The site on this target, a gamma carbonic anhydrase family protein from Aquirhabdus, posed a problem of mixed chemistry. Alanine, valine and methionine side chains formed a nonpolar patch along a helix, with acidic, basic and other polar groups close by, so a binder had to cover the patch while accommodating its neighbors. All structures and outcomes described here were computed, with each effect resting on an assessment of a predicted interface and none on a measurement.

Target sequence: MLYCFEEYCPTTTVDSAETAWEGWVADSAAVIGQVRLGQSVSVWFGAVIRGDNALIEIGDFSNIQENSVLHTDAGITLSIGQYVTVGHQVTLHGCQIGDNSLIGINAVILNHAVIGKNCIIGANALIPERMVIPDNSIVMGSPGKIVKPASEAVEAMIRMSALHYAEHCKRFKTGLRIHTFE

Starting design, a 70-residue minibinder: STPAEQQALKEDFRQFVQLVLTMMPIDPELRKQLQAGLAEDRISDELADVLWDRGDEPMRRFVAKMRAQQ

Structure prediction before any mutation:
């Protein structure tokens, strides 16, 4: 569901009258207020994106998977680049995530943290406030530590993930229907 | 290419396959091809074509590099 909060409604970044927005927001997801969705962005079941304090922006071909929560504080833009995969049950709070990065299942990223391009944040990792992860890093643990550089294999895999979700959400947009047991 | 370069490319291919198998929902046919590639430590022409079509510039660069070293 898309919700306006006061004067702020979610928007898309599609700026051509001839180009339809090709993203998708699952009915059980909540996208609220000052949220900017890029082209071909998908927001999956139970995800909450609450733009009540400051802008939350999500770049083209990024996906926000099941039960993930995106929120921020006043004066802090939460920004996600293009081709980003945000895995299941991730918490993002007031952070910046560079292009073509993957946030593993159940990871937590806190205020003013900066994740570079082509990074993997491992499952269940904690990225503390203000931590800066350089481009091409693989991070694991709680608190997170850079364990190795990300290779071309990582860059290719993350891009394939982003393109997959951008295409796969079309199947849910048209093929999903309510079922009842009677 | 040197033996060290060949070993690095094989490790990159193994990492790619493991990341896809663990982190992505993929169809059974692609899963079978990736598992075979992992066991043989090489990328088949069929797998290369599928990956080429599913990806863009980063994937195509990666596939081209793998094929050139086989």
């Amino acid at each position: 569901m898309l919700y306006c909060f006061e004067e702020y409604c979610p928007t898309t970044t599609v700026d051509s009258a001839e180009t339809a927005w090709e993203g998708w927001v699952a009915d059980s997801a909540a996208v609220i207020g000052q949220v900017r969705l890029g082209q071909s962005v998908s927001v999956w079941f139970g995800a909450v994106i609450r733009g009540d304090n400051a802008l939350i922006e999500i770049g083209d071909f990024s996906n926000i998977q099941e039960n993930s929560v995106l929120h921020t504080d006043a004066g802090i833009t939460l920004s996600i680049g293009q081709y980003v995969t945000v895995g299941h049950q991730v918490t993002l709070h007031g952070c910046q995530i560079g292009d073509n990065s993957l946030i593993g299942i159940n990871a937590v990223i806190l205020n003013h943290a900066v994740i570079g391009k082509n990074c993997i944040i491992g499952a269940n990792a904690l990225i503390p406030e203000r931590m800066v992860i350089p481009d091409n890093s693989i991070v694991m643990g709680s608190p997170g530590k850079i364990v190795k550089p990300a290779s071309e294999a990582v860059e290719a895999m993350i891009r394939m993930s982003a393109l997959h979700y951008a295409e796969h959400c079309k199947r849910f947009k048209t093929g999903l229907r309510i079922h009842t047991f009677e | 290419s040197t033996p060290a370069e060949q070993q690095a490319l094989k490790e990159d291919f193994r990492q790619f396959v493991q990341l896809v198998l663990t982190m992505m929902p993929i169809d059974p046919e692609l899963r079978k091809q990736l598992q075979a590639g992992l066991a043989e430590d090489r990328i088949s022409d069929e797998l290369a074509d599928v990956l080429w079509d599913r990806g863009d510039e980063p994937m195509r660069r990666f596939v081209a590099k793998m094929r050139a070293q086989q």

Mutations always refer to the binder, and residues numbered above 70 belong to the target. In the starting model, the binder's first helix and the following loop lay against target Met157, Met160 and nearby residues. The fourth helix and the loop preceding it met target Ala156 and the charged Glu152, Glu155 and Arg159. Each candidate was made from the running best and compared with it.

The first candidate carried Leu19Gln/Pro58Val. Leu19, in the first helix, had packed against target Ile120, Val154 and Met157, and Pro58, in the fourth, against Glu155 and Arg159. The pair was predicted to impair binding and was dropped. Val58 kept the proline's partners, whereas Gln19 retained only Met157. A polar amide probably suited this nonpolar cluster poorly, although the two mutations were not separated.

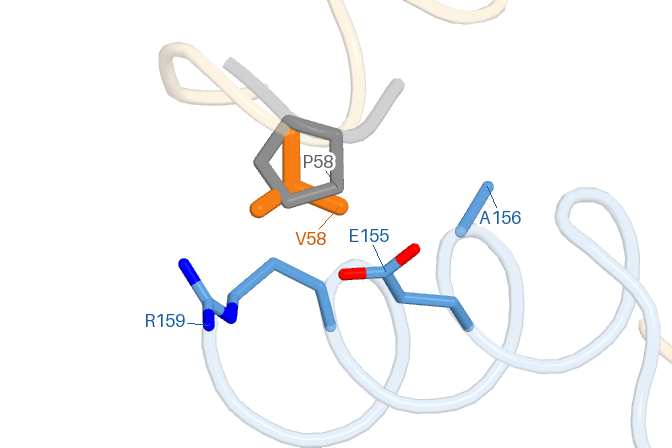
Pro58Val beside target Glu155, Ala156 and Arg159, with the old side chain in gray, the new one in orange and target residues in blue, as in the other close-ups. Here and below, any dashes link polar atoms that lie close in one sampled model; the text follows the consensus of the predictions, so the two can differ.

Leu19Phe/Met24Lys changed the same leucine together with a loop methionine that had rested on target Met157, Met160, Ser161 and His164. This candidate was expected to be a weaker binder. Phe19 reached Met157 and Ser161 but not Ile120 or Val154, and Lys24 made only a backbone hydrogen bond to His164. Binder Gln15 also lost its hydrogen bond to Ser151. The ring may have fitted the leucine's space badly, and a charged lysine was plausibly a poor cover for the target's methionines.

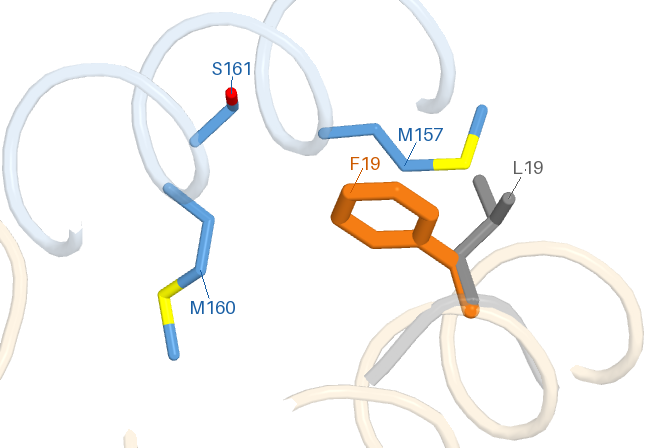
Leu19Phe with target Met157, Met160 and Ser161, the old binder superimposed on the new pose.

Next came Met23Tyr/Pro25Leu. Met23, in the first helix, had contacted target Leu102, while the loop residue Pro25 had lain against His164 and Tyr165 and formed a backbone hydrogen bond to His164. Predicted binding was essentially unchanged, and the starting design remained the running best. Tyr23 kept Leu102 and added Met157, but Leu25 only grazed His164. A gain at one position may have offset a loss at the other.

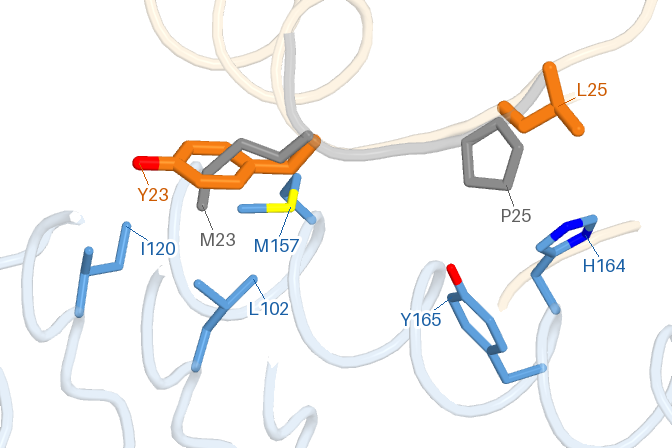
Met23Tyr and Pro25Leu with target Leu102, Ile120, Met157, His164 and Tyr165.

In Phe16Met/Lys65Gly, the mutations replaced a first-helix ring seated on target Ala156, Met157 and Met160 and a fourth-helix lysine paired with Glu152. The combination was predicted to impair binding. The binder shifted, leaving Met16 on Ala153 and Met157 and Gly65 without a steady partner, while binder Val20 and Met24 both came away from Met160. Loss of the broad ring, loss of the salt bridge or glycine's weak helix preference could each have contributed.

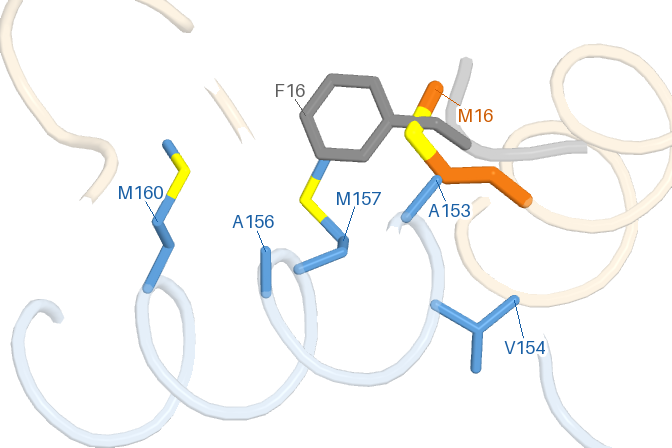
Phe16Met with target Ala153, Val154, Ala156, Met157 and Met160.

Phe16Ile/Gly55Gln/Arg61Trp altered that ring again, along with a loop glycine at the edge of target Leu163 and a fourth-helix arginine that had formed salt bridges with Glu152 and Glu155. The result was expected to be a far weaker binder. No reliable pose emerged, so new contacts could not be assigned. Removing both an aromatic packing surface and a charge that matched the target's glutamates was a plausible cause.

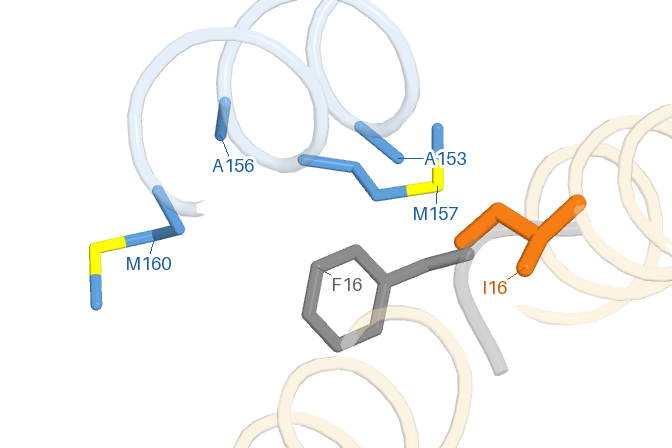
Phe16Ile with target Ala153, Ala156, Met157 and Met160.

Lys32Arg/Met66Ile involved residues in the second and fourth helices, neither in steady contact with the target. These mutations were predicted to improve binding, and the candidate became the running best. The new side chains also made no lasting contact with the target, so the contacts did not explain the gain.

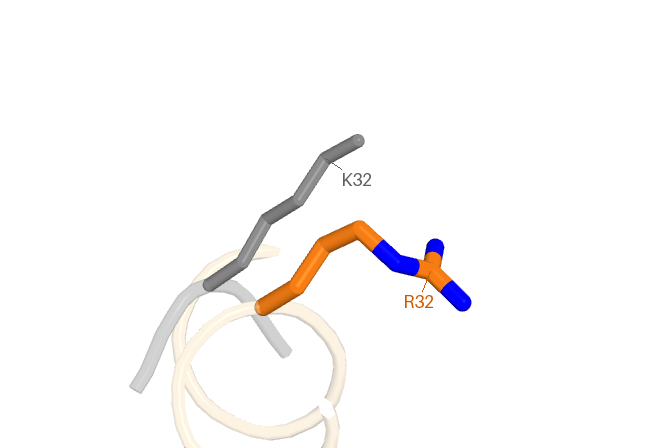
Lys32Arg, with no target residue near enough to be drawn.

Gln15Glu/Gly55Ser followed. Gln15, in the first helix, had hydrogen-bonded to target Ser151 and lain against Ala153, and Gly55 had only brushed Leu163. The candidate was expected to be a stronger binder, and both mutations were carried forward. Glu15 preserved the glutamine's contacts and added a salt bridge to Lys148, while Ser55 lightly touched Arg159, Met160 and Leu163. Binder Leu19 gained packing on Ala153, as did Leu51 on Met160. Adding a complementary charge with little change in shape may have helped, but its effect was not isolated.

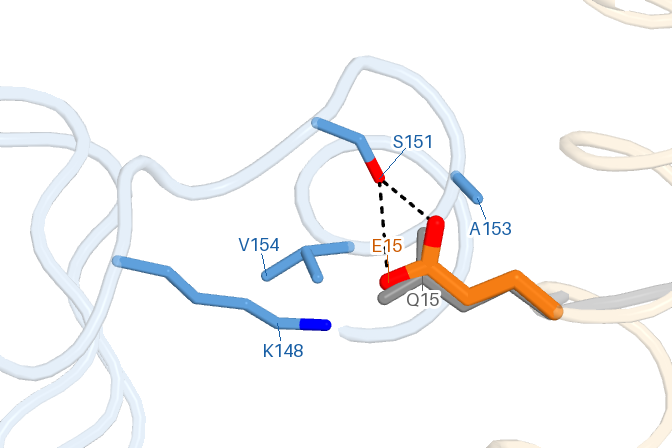
Gln15Glu with target Lys148, Ser151, Ala153 and Val154.

Ser55Pro/Phe62Asn replaced that lightly engaged serine and a fourth-helix phenylalanine packed against target Glu152, Ala153 and Ala156. Binding was predicted to be severely impaired, and the complex could not be modelled with confidence. Small alanine side chains leave room for a large flat partner, which asparagine probably could not supply. Proline may also have strained the loop.

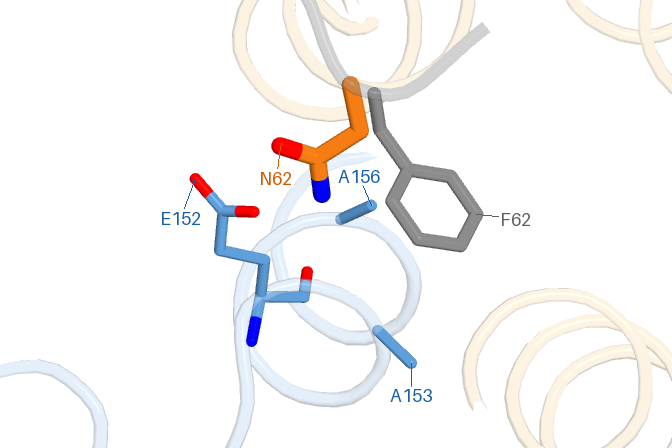
Phe62Asn with target Glu152, Ala153 and Ala156, the variant superimposed on the earlier design's pose.

Leu19Gln/Pro58Phe/Phe62Leu mutated both contact helices. Leu19 had by then been resting on target Ala153, Val154 and Met157, Pro58 on Glu155 and Arg159, and Phe62 on Glu152, Ala153 and Ala156. A much weaker binder was expected, with no dependable pose. Gln19 had now appeared in two unfavorable candidates, consistent with a need for nonpolar packing there. Added bulk at position 58 or the missing ring at 62 could have deepened the loss.

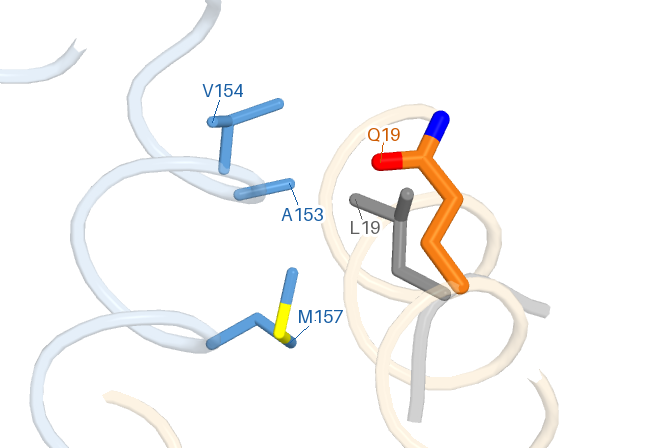
Leu19Gln with target Ala153, Val154 and Met157, the variant superimposed on the earlier design's pose.

In Asp12Ser/Met24Arg/Leu51Phe, the first-helix aspartate had skimmed target Ala153, Met24 had covered Met157, Met160 and Ser161, and Leu51, in the third helix, had contacted Met160. This set was predicted to impair binding greatly, and the binder's placement became uncertain. As with lysine earlier, a positive charge at position 24 may have been ill suited to the methionine surface, and Phe51 may have crowded it.

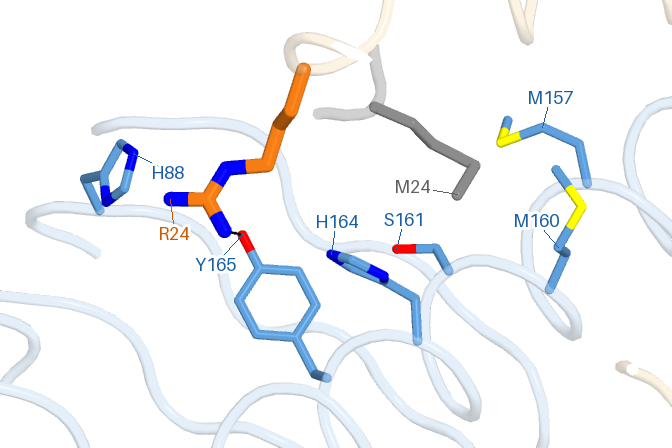
Met24Arg with target His88, Met157, Met160, Ser161, His164 and Tyr165.

Pro25Leu/Arg54Lys/Ser55Pro changed residues that had made only light contact: Pro25 with target His164 and Tyr165, the third-helix Arg54 with Leu163, and Ser55 with Arg159, Met160 and Leu163. The candidate was expected to be a far weaker binder and yielded no trustworthy pose. Leu25 had been tolerated alongside Tyr23, and lysine preserved the charge at position 54. Suspicion therefore fell on Pro55, whose rigid backbone had now featured in two large losses, though never alone.

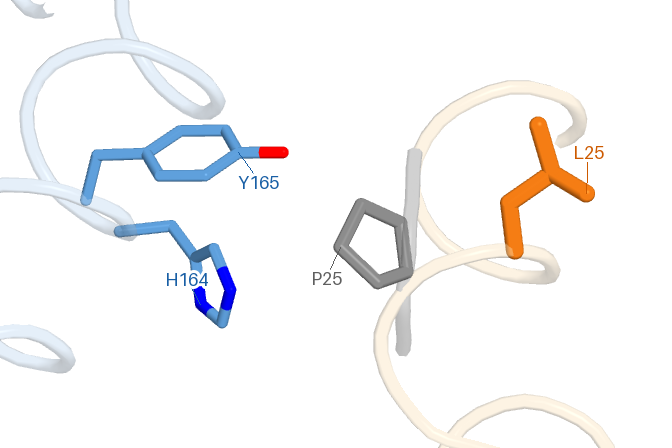
Pro25Leu with target His164 and Tyr165, the variant superimposed on the earlier design's pose.

Glu15Tyr/Met23Gln replaced the glutamate that had engaged target Lys148, Ser151 and Ala153 and the methionine that had packed on Leu102 and Met157. The mutations were predicted to impair binding sharply. In a shifted pose, Tyr15 lay against Ile138 and Lys148, while Gln23 contacted Ile120, Gly122 and Met140 and hydrogen-bonded to the Ala123 backbone. Binder Phe16 left Ala156 and Met160. The new contacts apparently could not make up for the disrupted packing and the lost polar interactions at position 15.

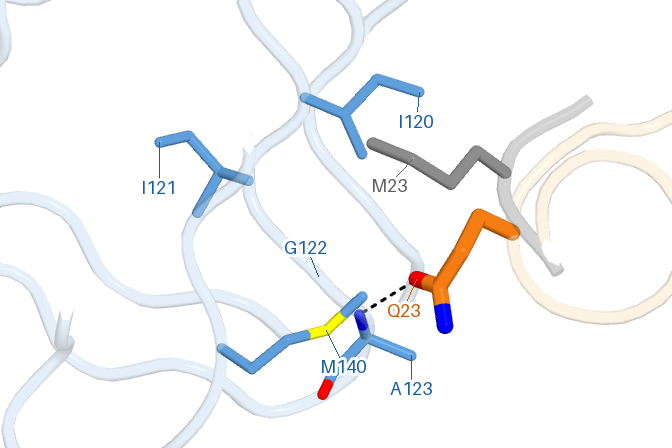
Met23Gln with target Ile120, Ile121, Gly122, Ala123 and Met140, the old binder superimposed on the new pose.

Glu29Ser/Ser55Gly/Met59Ile altered a second-helix glutamate with no steady target partner, reversed the mutation at the lightly touching position 55, and replaced a fourth-helix methionine that had sat on target Ala156 and Met160. This candidate was expected to be a stronger binder and became the running best. Ile59 kept both partners and added Arg159, Gly55 grazed Leu163, and Ser29 made no steady contact. Binder Pro25 settled against His164, while Met24 lost Met157. The branched isoleucine may have packed more snugly. The salt bridge from Glu15 to Lys148 disappeared, suggesting that it was dispensable.

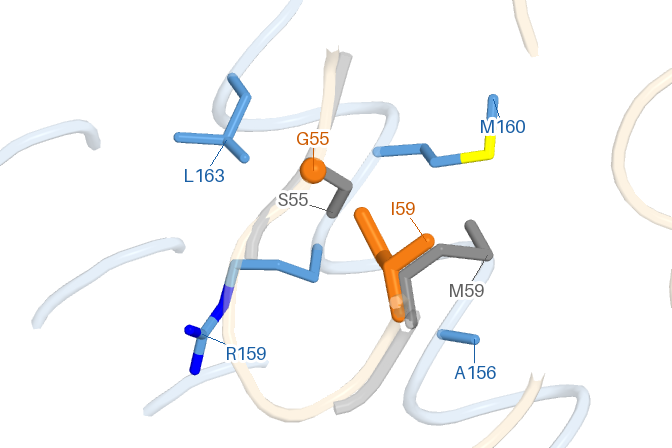
Met59Ile and Ser55Gly with target Ala156, Arg159, Met160 and Leu163.

Leu9Ala/Asp12Gln/Gln69Asn lay at the periphery. Leu9 and Gln69, in the first and fourth helices, had lacked steady target contacts, and Asp12 had just reached Ala153. The mutations were predicted to improve binding and were all retained. Gln12 lightly touched Glu152 and Ala153, while Ala9 and Asn69 remained unengaged. Removing a negative charge near Glu152 may have eased repulsion, but such faint contacts explained little.

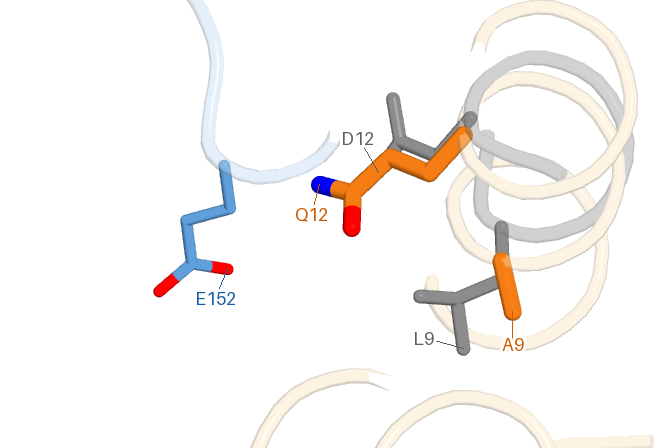
Asp12Gln and Leu9Ala, shown with target Glu152.

Pro25Thr/Asp56Trp/Pro58Asn replaced the proline on target His164 and Tyr165, a loop aspartate that had packed against Arg159 and Leu163 and formed a salt bridge with Arg159, and the proline on Glu155 and Arg159. A large impairment of binding was predicted, without a credible pose. Tryptophan could not reproduce the salt bridge, and losing both prolines may have loosened the local backbone.

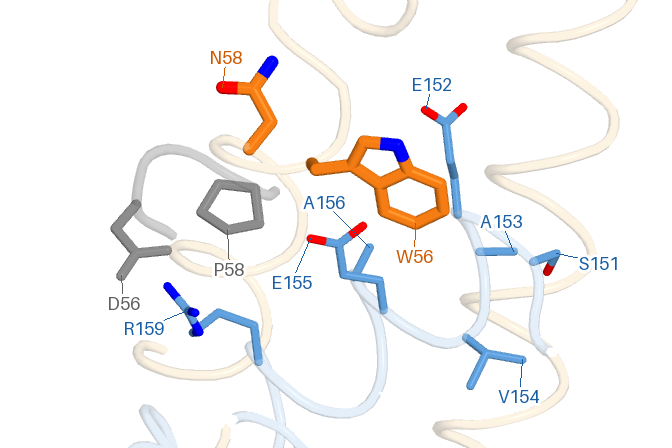
Asp56Trp and Pro58Asn with target residues Ser151 through Ala156 and Arg159, the variant superimposed on the earlier design's pose.

Phe16His/Arg54Phe changed the ring then lying on target Ala153, Ala156 and Met157, and the arginine at the fringe of Leu163. The candidate was expected to be a much weaker binder, and its position on the target was unresolved. Histidine is aromatic but smaller and more polar than phenylalanine. Together with the methionine and isoleucine candidates, this suggested that position 16 needed a large nonpolar ring, although each replacement had come with other mutations.

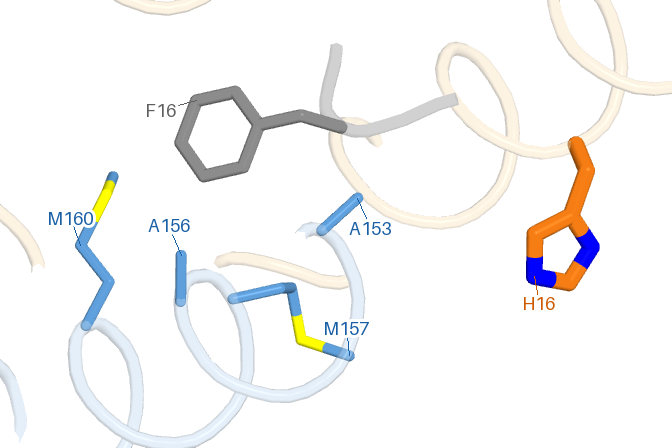
Phe16His with target Ala153, Ala156, Met157 and Met160, the variant superimposed on the earlier design's pose.

The best design overall was the one produced by Leu9Ala/Asp12Gln/Gln69Asn, which also inherited Gln15Glu, Glu29Ser, Lys32Arg, Met59Ile and Met66Ile. It had a confidently modelled interface and was expected to be a far stronger binder than the starting design.

Final sequence: STPAEQQAAKEQFREFVQLVLTMMPIDPSLRRQLQAGLAEDRISDELADVLWDRGDEPIRRFVAKIRANQ

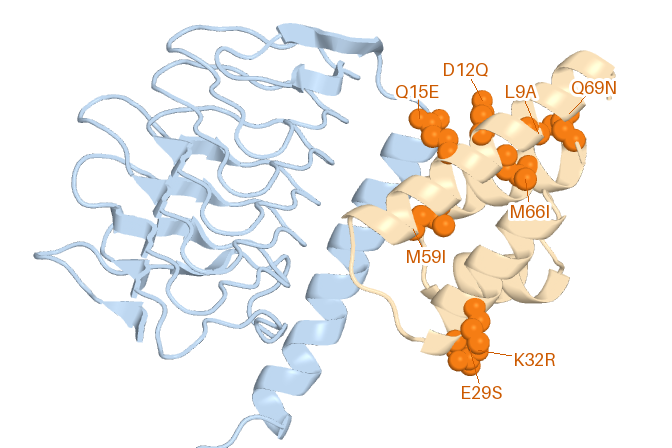
The whole final complex, with the target in pale blue, the binder in pale orange and the side chains that differ from the start as orange spheres.

Although mutations were never tested singly, the predictions favored a nonpolar binder face over target Ala153, Val154, Ala156, Met157 and Met160. Phenylalanine was preferred at binder positions 16 and 62, leucine at 19 and methionine at 24, supported by Val20, Leu51, Ile59 and a largely nonpolar residue at 23. Around this core, the favored design matched the target's polar groups, with Asp56 against Arg159, Arg61 against Glu155, Lys65 against Glu152 and Glu15 hydrogen-bonded to Ser151. It kept compact prolines at 25 and 58 and a glycine at 55, where serine was also accepted. The predictions disfavored candidates that put polar or charged side chains into the core, replaced either phenylalanine, removed the salt bridges at 56, 61 or 65, or placed proline at 55.